# Side-chain replacements in a nanobody against an EthD domain-containing protein

The target was an EthD domain-containing protein from Mycosphaerellales: MVYQFMVFAPRKAGITHEYFKQRYERHMQMIEGLCKGAEPLSHTRFYPIHDSNTDKPVLLAGEPGENDYSTIVLMEFQDEAAFQRFYQSLLTEEANDKILADEAGFWERKGMKAFAVESCKTWGS

The starting nanobody, numbered sequentially along its chain: DVQLQESGGGLVQAGGSLRLSCAASGSISKMPFNGWWRQAPGKEREFVARITTGGNTKLADSVKGRFTISIDSAENTLALQMNRLKPEDTAVYYCFARDFFAYWGQGTQVTVSS

Predicted starting complex, target first:
Amino acid sequence: MVYQFMVFAPRKAGITHEYFKQRYERHMQMIEGLCKGAEPLSHTRFYPIHDSNTDKPVLLAGEPGENDYSTIVLMEFQDEAAFQRFYQSLLTEEANDKILADEAGFWERKGMKAFAVESCKTWGS
Amino acid sequence: DVQLQESGGGLVQAGGSLRLSCAASGSISKMPFNGWWRQAPGKEREFVARITTGGNTKLADSVKGRFTISIDSAENTLALQMNRLKPEDTAVYYCFARDFFAYWGQGTQVTVSS
């Protein structure tokens, strides 16, 4: 059974959405090197489209508000054991030090949410 | 979710000492990494010190020999002992705990006067 994990993350205060996106994409290059041999099946970043004047997400529905996310991430693993190997690959002293240093520039834990999820599909392949 | 609260900040003269503490809502010894970062006005947040569950420590070069990080498992607290403080140590100090995600405290102000 595929193990799916979603993260909903706001950006650090005082940076633009575009800067956050650029930093996160660079961050993923570092992560790829650190987790070699334990990679997920996929790691997809969904960046909500933002209004260039307000730097707020363009909402198709709902109210603008407290938990404006700059990214939604879907990670997929073959199973929970594969997730645990990925998780452990990022908890070495070297990995921790590098990841935390990089995240401090764009990521803020306040308001982040993470879920293990199940997916069900009606249309599509 | 882990909640963290710093204490022990304040105003101190250069050459003085302060001890920061960080209390956690969960068991601090179960988090693989615990530590301290700081942010001076107009600067990015910077690394100060961290300690692993196994007791291995790392300190920023700018604080080596002056700062000591420790965990008190009985009190469930993370501590940062800061000696021979300098004006450039003036910052808001944040404790963190990390497993897959980092959790941060609200910060405590340390001000070192010349």

All structures were computer models, and all binding outcomes were predicted from them rather than measured.

## P32L + F101I

Compared with the starting design, the first incumbent, P32L + F101I was predicted to reduce affinity sharply. The binder's Pro32 in CDR1 had rested against target Leu91, while Phe101 in CDR3 had lain across target Phe5, Val7, Met112 and Ala114. The mutant could not be placed reliably on the target. Isoleucine may have covered that hydrophobic patch poorly, or losing proline may have loosened CDR1.

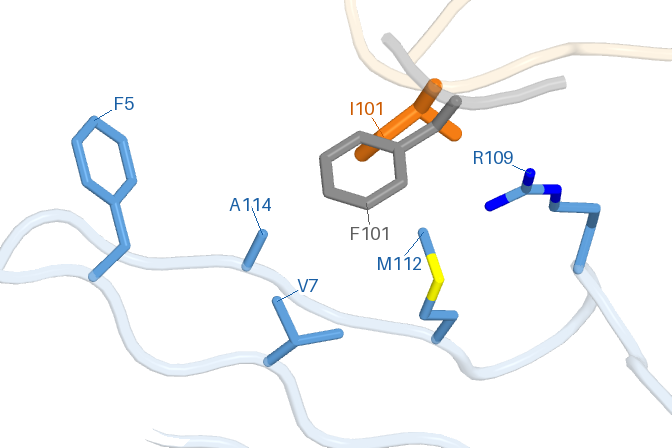
F101I near target Phe5, Val7, Met112 and Ala114, with the old side chain gray, the new one orange and target residues blue. In every panel, a dashed line is a polar contact in that particular model; some don't hold up in repeat predictions, and the text doesn't count them.

## F100K + A102T

The binder with F100K + A102T was expected to bind more avidly than the incumbent. In CDR3, Phe100 had contacted target Phe86 and Tyr87, whereas Lys100 lay against Phe83 and Tyr87. Lysine's long hydrocarbon stem can rest on aromatic rings while its charged tip stays in water.

The binder's Ala102 had only grazed target Leu100 and Arg109, but Thr102 settled against Leu100 and formed a backbone hydrogen bond with Arg109. Either replacement could have supplied the gain, and both were carried forward.

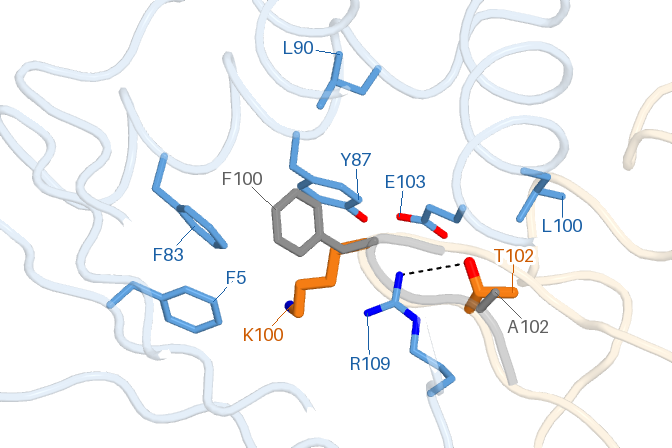
F100K + A102T among target Phe83, Tyr87, Leu100 and Arg109.

## F101S

As I read the models, F101S was a major loss for binding. The binder's Phe101 had covered target Phe5, Met112 and Ala114, and with serine there, no dependable complex emerged. Because this replacement came alone, it pointed directly to position 101. A small polar side chain probably could not stand in for a broad ring on this nonpolar surface.

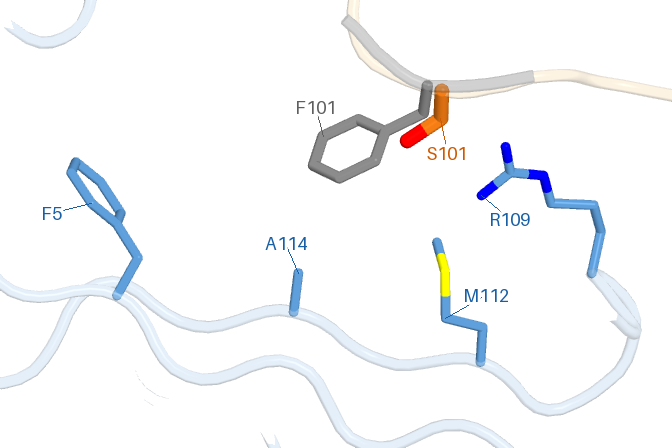
F101S beside target Phe5, Met112 and Ala114.

## D99F + T102R

When D99F + T102R was introduced into the incumbent, predicted binding was greatly weakened. In CDR3, Asp99 had only brushed target Tyr87 and Leu91, while Thr102 had touched target Leu100 and made the backbone hydrogen bond with Arg109. The mutant's position on the target was unresolved. Arginine may have been repelled by target Arg109, or phenylalanine may have been too bulky at the interface's edge.

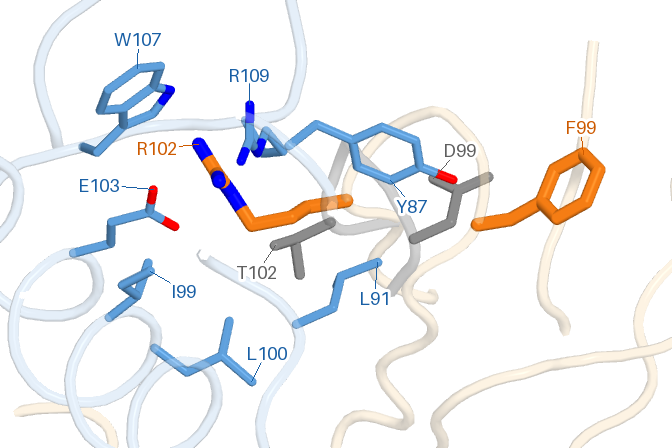
D99F + T102R laid onto the earlier design's pose, near target Tyr87, Leu91, Leu100 and Arg109.

## R50Y + K58L

Carrying R50Y + K58L, the nanobody was probably a far weaker binder than the incumbent, according to the predictions. Both positions lay in CDR2, where Arg50 had formed salt bridges with target Glu93 and Asp97, and Lys58 with Asp97. Neither tyrosine nor leucine carries a positive charge, and no convincing binding mode remained. This acidic helical surface seemed to need basic partners, though the pair did not reveal which mattered more.

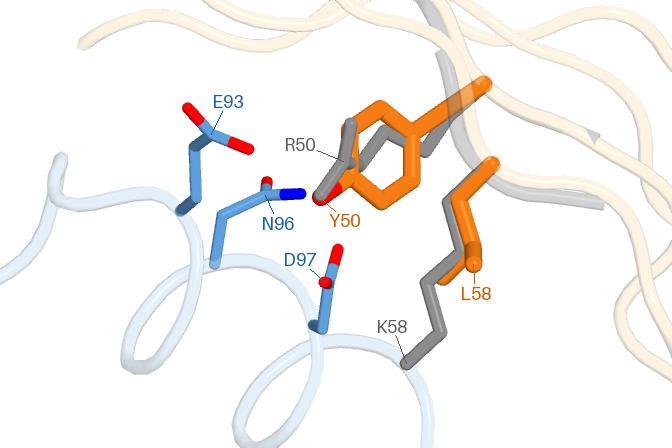
R50Y + K58L overlaid on the earlier design's pose, facing target Glu93 and Asp97.

## T52V + K100R

Relative to the incumbent, T52V + K100R was predicted to lower affinity. In CDR2, Val52 touched target Glu93 as threonine had, and in CDR3, Arg100 kept lysine's contacts with target Phe83 and Tyr87. The contacts therefore did not explain the decline. Valine lacks a hydroxyl that might suit an acidic neighbor, and arginine has a broader tip than lysine, but neither effect was isolated.

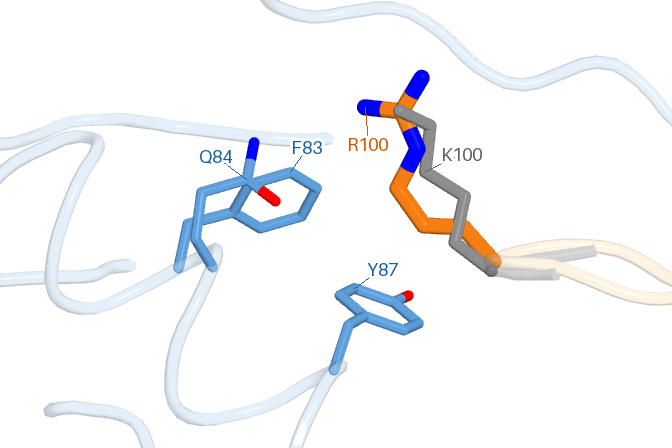
K100R beside target Phe83, Gln84 and Tyr87.

## R98Y

The binder with R98Y was expected to bind much less avidly than the incumbent. Arg98 in CDR3 had hydrogen-bonded to target Asn96 and the backbone of Leu90, while also lying against Asn96 and Leu100. With tyrosine, the models found no trustworthy placement. A rigid ring with a single hydroxyl presumably could not reproduce arginine's flexible reach and multiple hydrogen-bond donors.

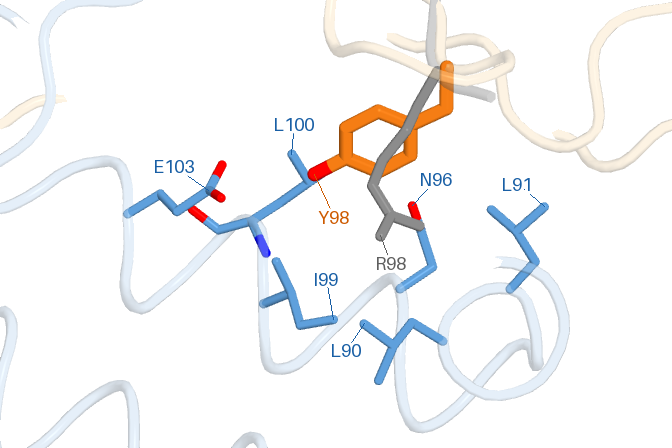
R98Y superimposed on the earlier design's pose, among target Leu90, Asn96 and Leu100.

## N56A + F101G

By my reading of the predictions, N56A + F101G cost binding heavily. Alanine removed the CDR2 amide that had hydrogen-bonded to target Glu93, and glycine removed the CDR3 ring that had covered target Phe5, Met112 and Ala114. The complex became too uncertain to describe. Given the result with F101S, losing the ring could have been enough, so the importance of the binder's Asn56 remained open.

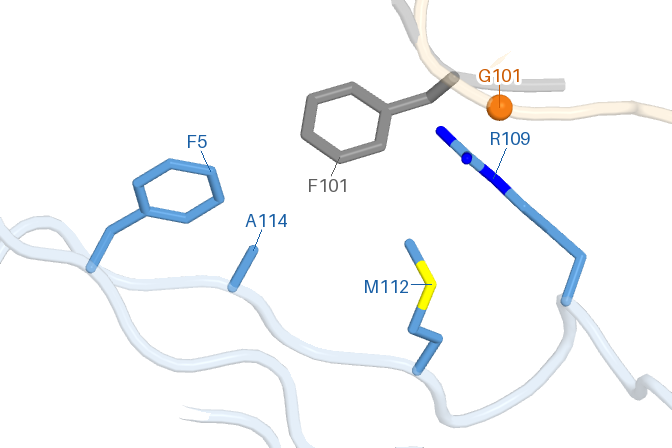
F101G next to target Phe5, Met112 and Ala114.

## F33T + F96W

Once F33T + F96W was placed in the incumbent, modeled binding fell steeply. Phe33 in CDR1 had spread over target Leu91, Glu93 and Asn96, and Phe96 in CDR3 had met target Leu100. The mutant had no well-defined bound arrangement. Threonine may have left a gap, or tryptophan may have crowded a space that fitted phenylalanine.

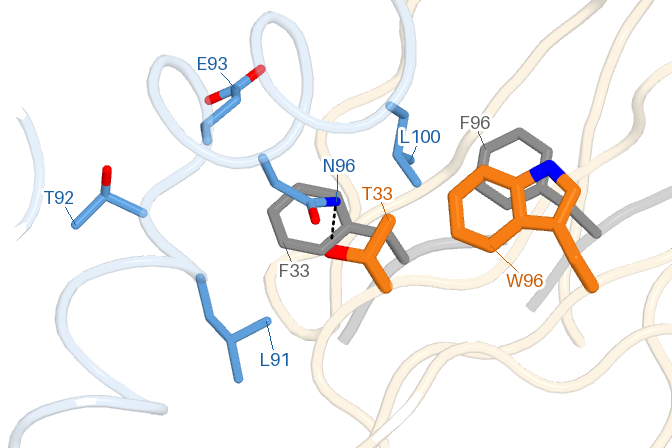
F33T + F96W near target Leu91, Glu93, Asn96 and Leu100.

## R98N

With R98N, the nanobody was likely a much weaker binder than the incumbent in the models, which could not settle where it sat. Asparagine can donate hydrogen bonds, but it is uncharged and probably too short to reach target Leu90 and Asn96 while lying along Leu100, as the binder's Arg98 had. Together with R98Y, this suggested that a polar group was not enough without arginine's particular length, shape or charge.

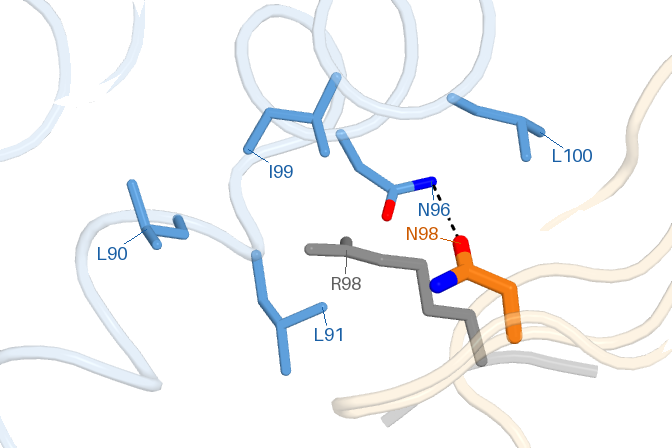
R98N among target Leu90, Asn96 and Leu100.

## R50H + D99Y

Against the incumbent, R50H + D99Y was predicted to cut affinity severely. Histidine is shorter than arginine and mostly neutral at physiological pH, making it an unlikely substitute in the salt bridges from the binder's Arg50 to target Glu93 and Asp97. Tyrosine added bulk where the binder's Asp99 had skimmed target Tyr87 and Leu91. No credible complex was obtained, and either replacement could have been responsible.

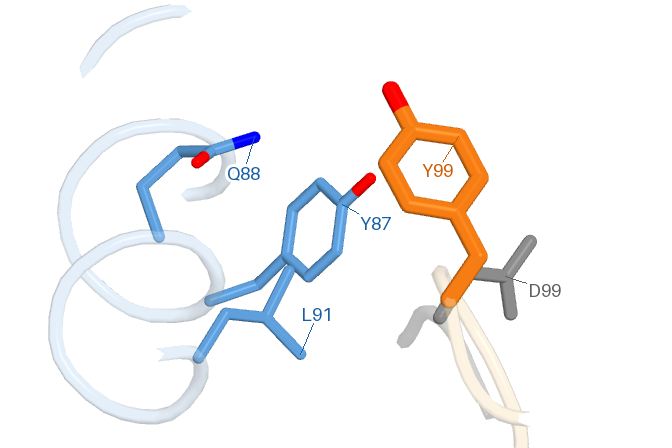
D99Y set onto the earlier design's pose, near target Tyr87, Gln88 and Leu91.

## P32V + K100L

The binder bearing P32V + K100L was expected to bind far less avidly than the incumbent. Its Pro32 had made only glancing contact with target Leu91, and its Lys100 had rested on target Phe83 and Tyr87. Although both new side chains were hydrophobic, like much of that surface, the mutant could not be positioned with any assurance. Proline's backbone constraint may have mattered, as may lysine's reach and charge.

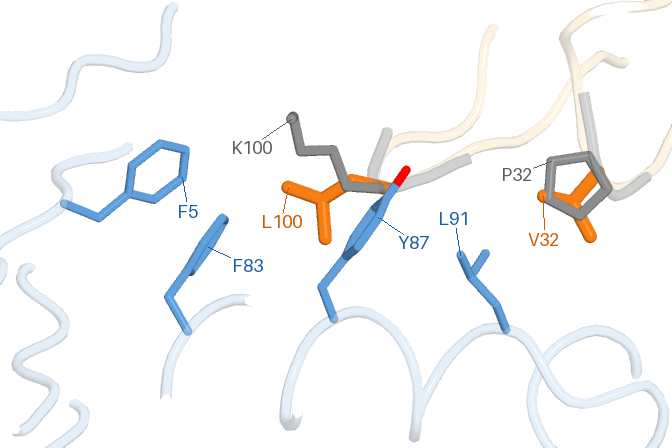
P32V + K100L near target Phe83, Tyr87 and Leu91.

## Y103D

As I saw it, Y103D was a gain for predicted binding. In the incumbent, Tyr103 at the end of CDR3 had made no consistent contact with the target. Aspartate formed a salt bridge with Arg109, in a target loop. Since the replacement came alone, the gain belonged to it, most plausibly through this pairing of opposite charges. Asp103 joined Lys100 and Thr102 in the new incumbent.

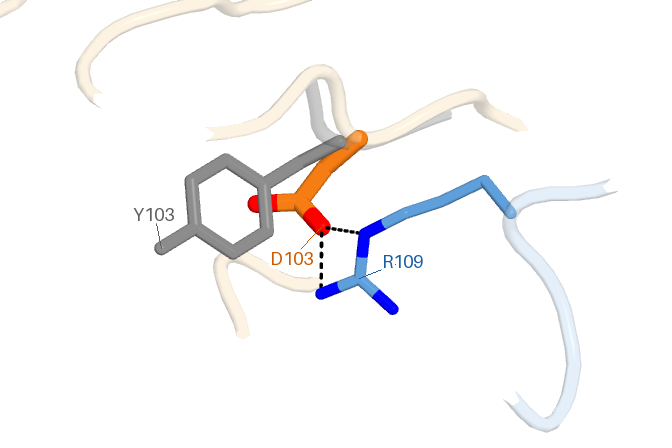
Y103D beside target Arg109.

## P32V + K100F

When P32V + K100F entered the incumbent, computed binding was strongly weakened. The binder's Val32 still touched target Leu91, and its Phe100 met target Phe86 as well as Phe83 and Tyr87.

Elsewhere, the binder's Arg50 lost its salt bridge to target Asp97, framework Glu44 lost its bridge to target Lys12, and framework Arg45 took over from Trp37 against target Ala104. The nanobody may have shifted as a whole, so that extra local contact came with a poorer overall fit. Neither replacement could be singled out.

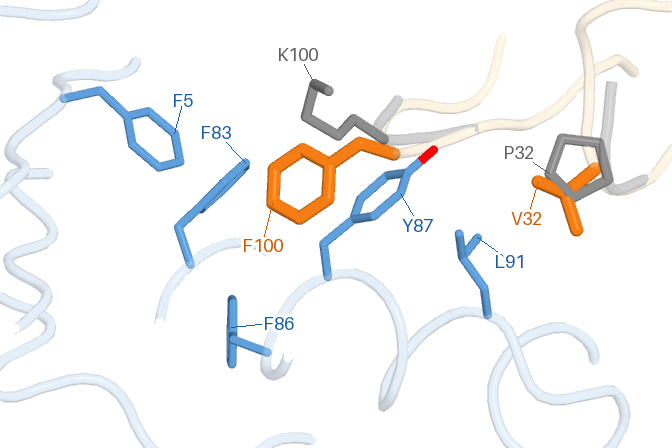
P32V + K100F among target Phe83, Phe86, Tyr87 and Leu91.

## K58E

Carrying K58E, the nanobody was predicted to be a far weaker binder than the incumbent. The replacement put a negative charge where Lys58 in CDR2 had paired with target Asp97, and no reliable bound structure resulted. Attraction had probably turned into repulsion. This mutant showed that position 58 was sensitive on its own, though a charge reversal is a harsher test than simply removing the charge.

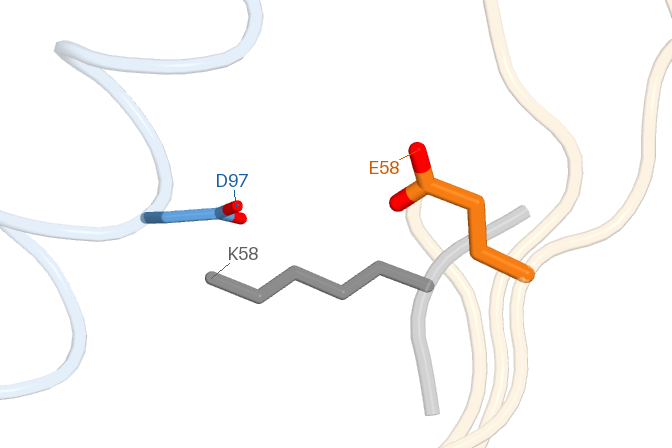
K58E facing target Asp97.

## N34T + D99E

Compared with the incumbent, N34T + D99E was predicted to enhance affinity. Neither asparagine nor threonine at position 34 in CDR1 touched the target steadily, and Glu99 in CDR3 only grazed target Leu91, as aspartate had. Framework Trp104 even lost a contact with target Arg109. The contacts offered no explanation for the gain, although a subtle change in loop support was possible. Both replacements were carried forward.

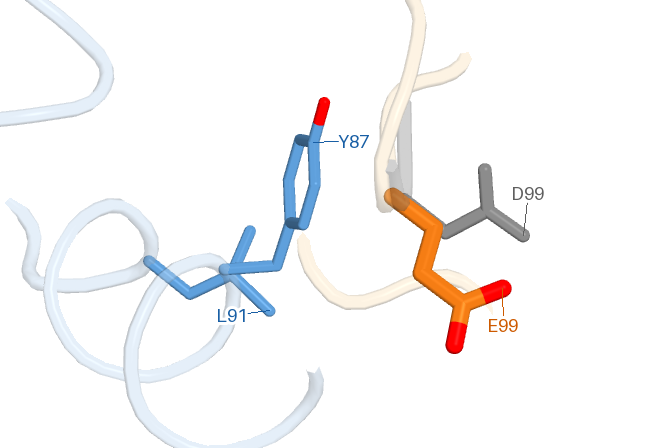
D99E near target Tyr87 and Leu91.

## N56L + R98S

The binder with N56L + R98S was expected to bind much less avidly than the incumbent, and its placement was indeterminate. Leucine could not make the hydrogen bond that the binder's Asn56 had offered target Glu93. Serine was probably too short to replace the binder's Arg98 against target Leu90, Asn96 and Leu100. The earlier single replacements at position 98 suggested that losing arginine could account for the result.

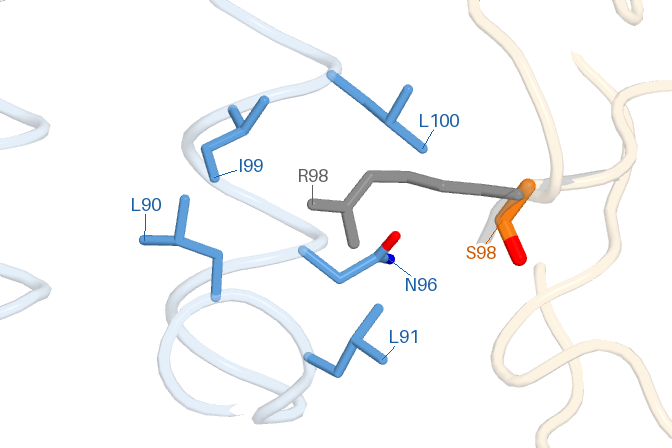
R98S laid over the earlier design's pose, among target Leu90, Asn96 and Leu100.

## I28L

To my eye, I28L was a non-event for predicted binding. Neither isoleucine nor leucine at this CDR1 position made lasting contact with the target, and the two have similar size and chemistry. The salt bridge between framework Glu44 and target Lys12 disappeared without evident cost, hinting that it contributed little. The incumbent was retained with Ile28.

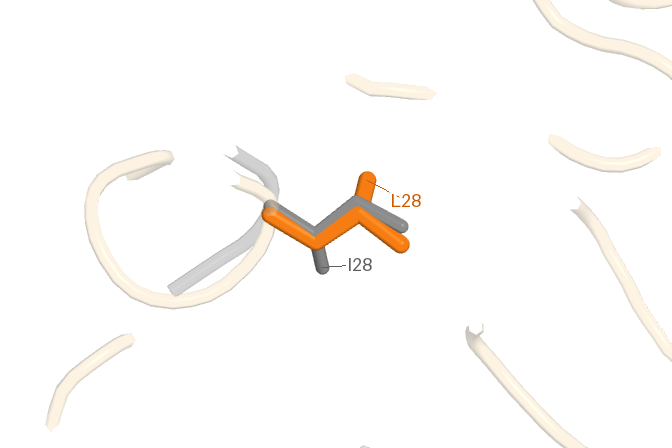
I28L, with no target residue close enough to be drawn.

## P32V + R98S

With P32V + R98S introduced into the incumbent, predicted binding was drastically weakened, and the models gave no clear complex. Valine replaced the CDR1 proline beside target Leu91, while serine again removed the arginine that had hydrogen-bonded to target Leu90 and Asn96. Arginine's loss was a likely cause, but every mutant lacking the binder's Pro32 had also fared badly, so both may have contributed.

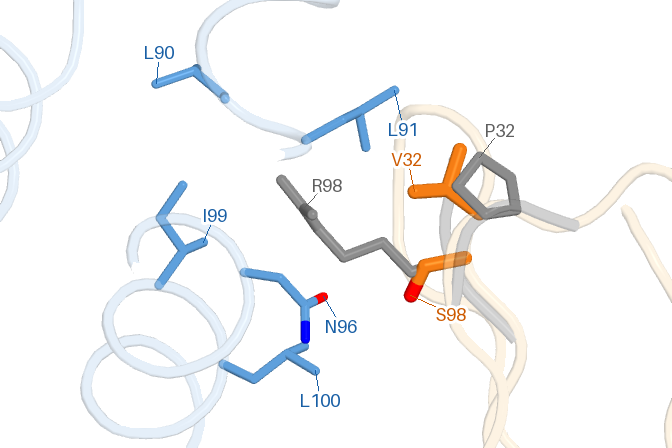
P32V + R98S mapped onto the earlier design's pose, near target Leu90, Leu91, Asn96 and Leu100.

## The final design

The best design combined N34T + D99E + F100K + A102T + Y103D. It was predicted to bind far better than the starting nanobody, although confidence in its modeled interface was only moderate. In that model, the binder's Lys100 also hydrogen-bonded to target Gln84.

Its sequence was: DVQLQESGGGLVQAGGSLRLSCAASGSISKMPFTGWWRQAPGKEREFVARITTGGNTKLADSVKGRFTISIDSAENTLALQMNRLKPEDTAVYYCFAREKFTDWGQGTQVTVSS

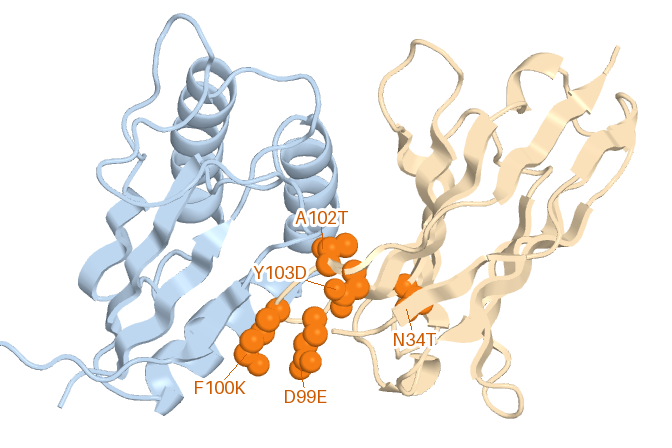
The final complex, with the target pale blue, the binder pale orange and side chains differing from the start as orange spheres.

## What the predictions favored against this target

In CDR3, the predictions favored Arg98 for hydrogen bonds to target Leu90 and Asn96, and a large hydrophobic ring, Phe101, over target Phe5, Met112 and Ala114. They also favored complementary charges: the binder's Arg50 and Lys58 facing target Glu93 and Asp97, and its Asp103 facing target Arg109. Single replacements supported the choices at binder positions 58, 98, 101 and 103.

Other preferences rested on paired replacements and were less certain. The binder's long, amine-tipped Lys100 suited target Phe83, Gln84 and Tyr87, and its compact Thr102 fitted beside target Leu100 and Arg109. Its Thr34 and Glu99 were favored together for reasons that remained unclear. Its Pro32, Phe33 and Phe96 looked worth keeping against target Leu91 and Leu100, as did its polar Thr52 and Asn56 beside target Glu93.

The predictions argued against replacing the binder's Arg98, shrinking its Phe101, or removing or reversing the positive charges in CDR2. Mutants with aromatic rings at binder position 99, or with leucine or phenylalanine replacing Lys100, also fared poorly, though always alongside another replacement. The clearest route to better predicted binding was to preserve the central contacts and give an idle neighboring position a charge complementary to the target.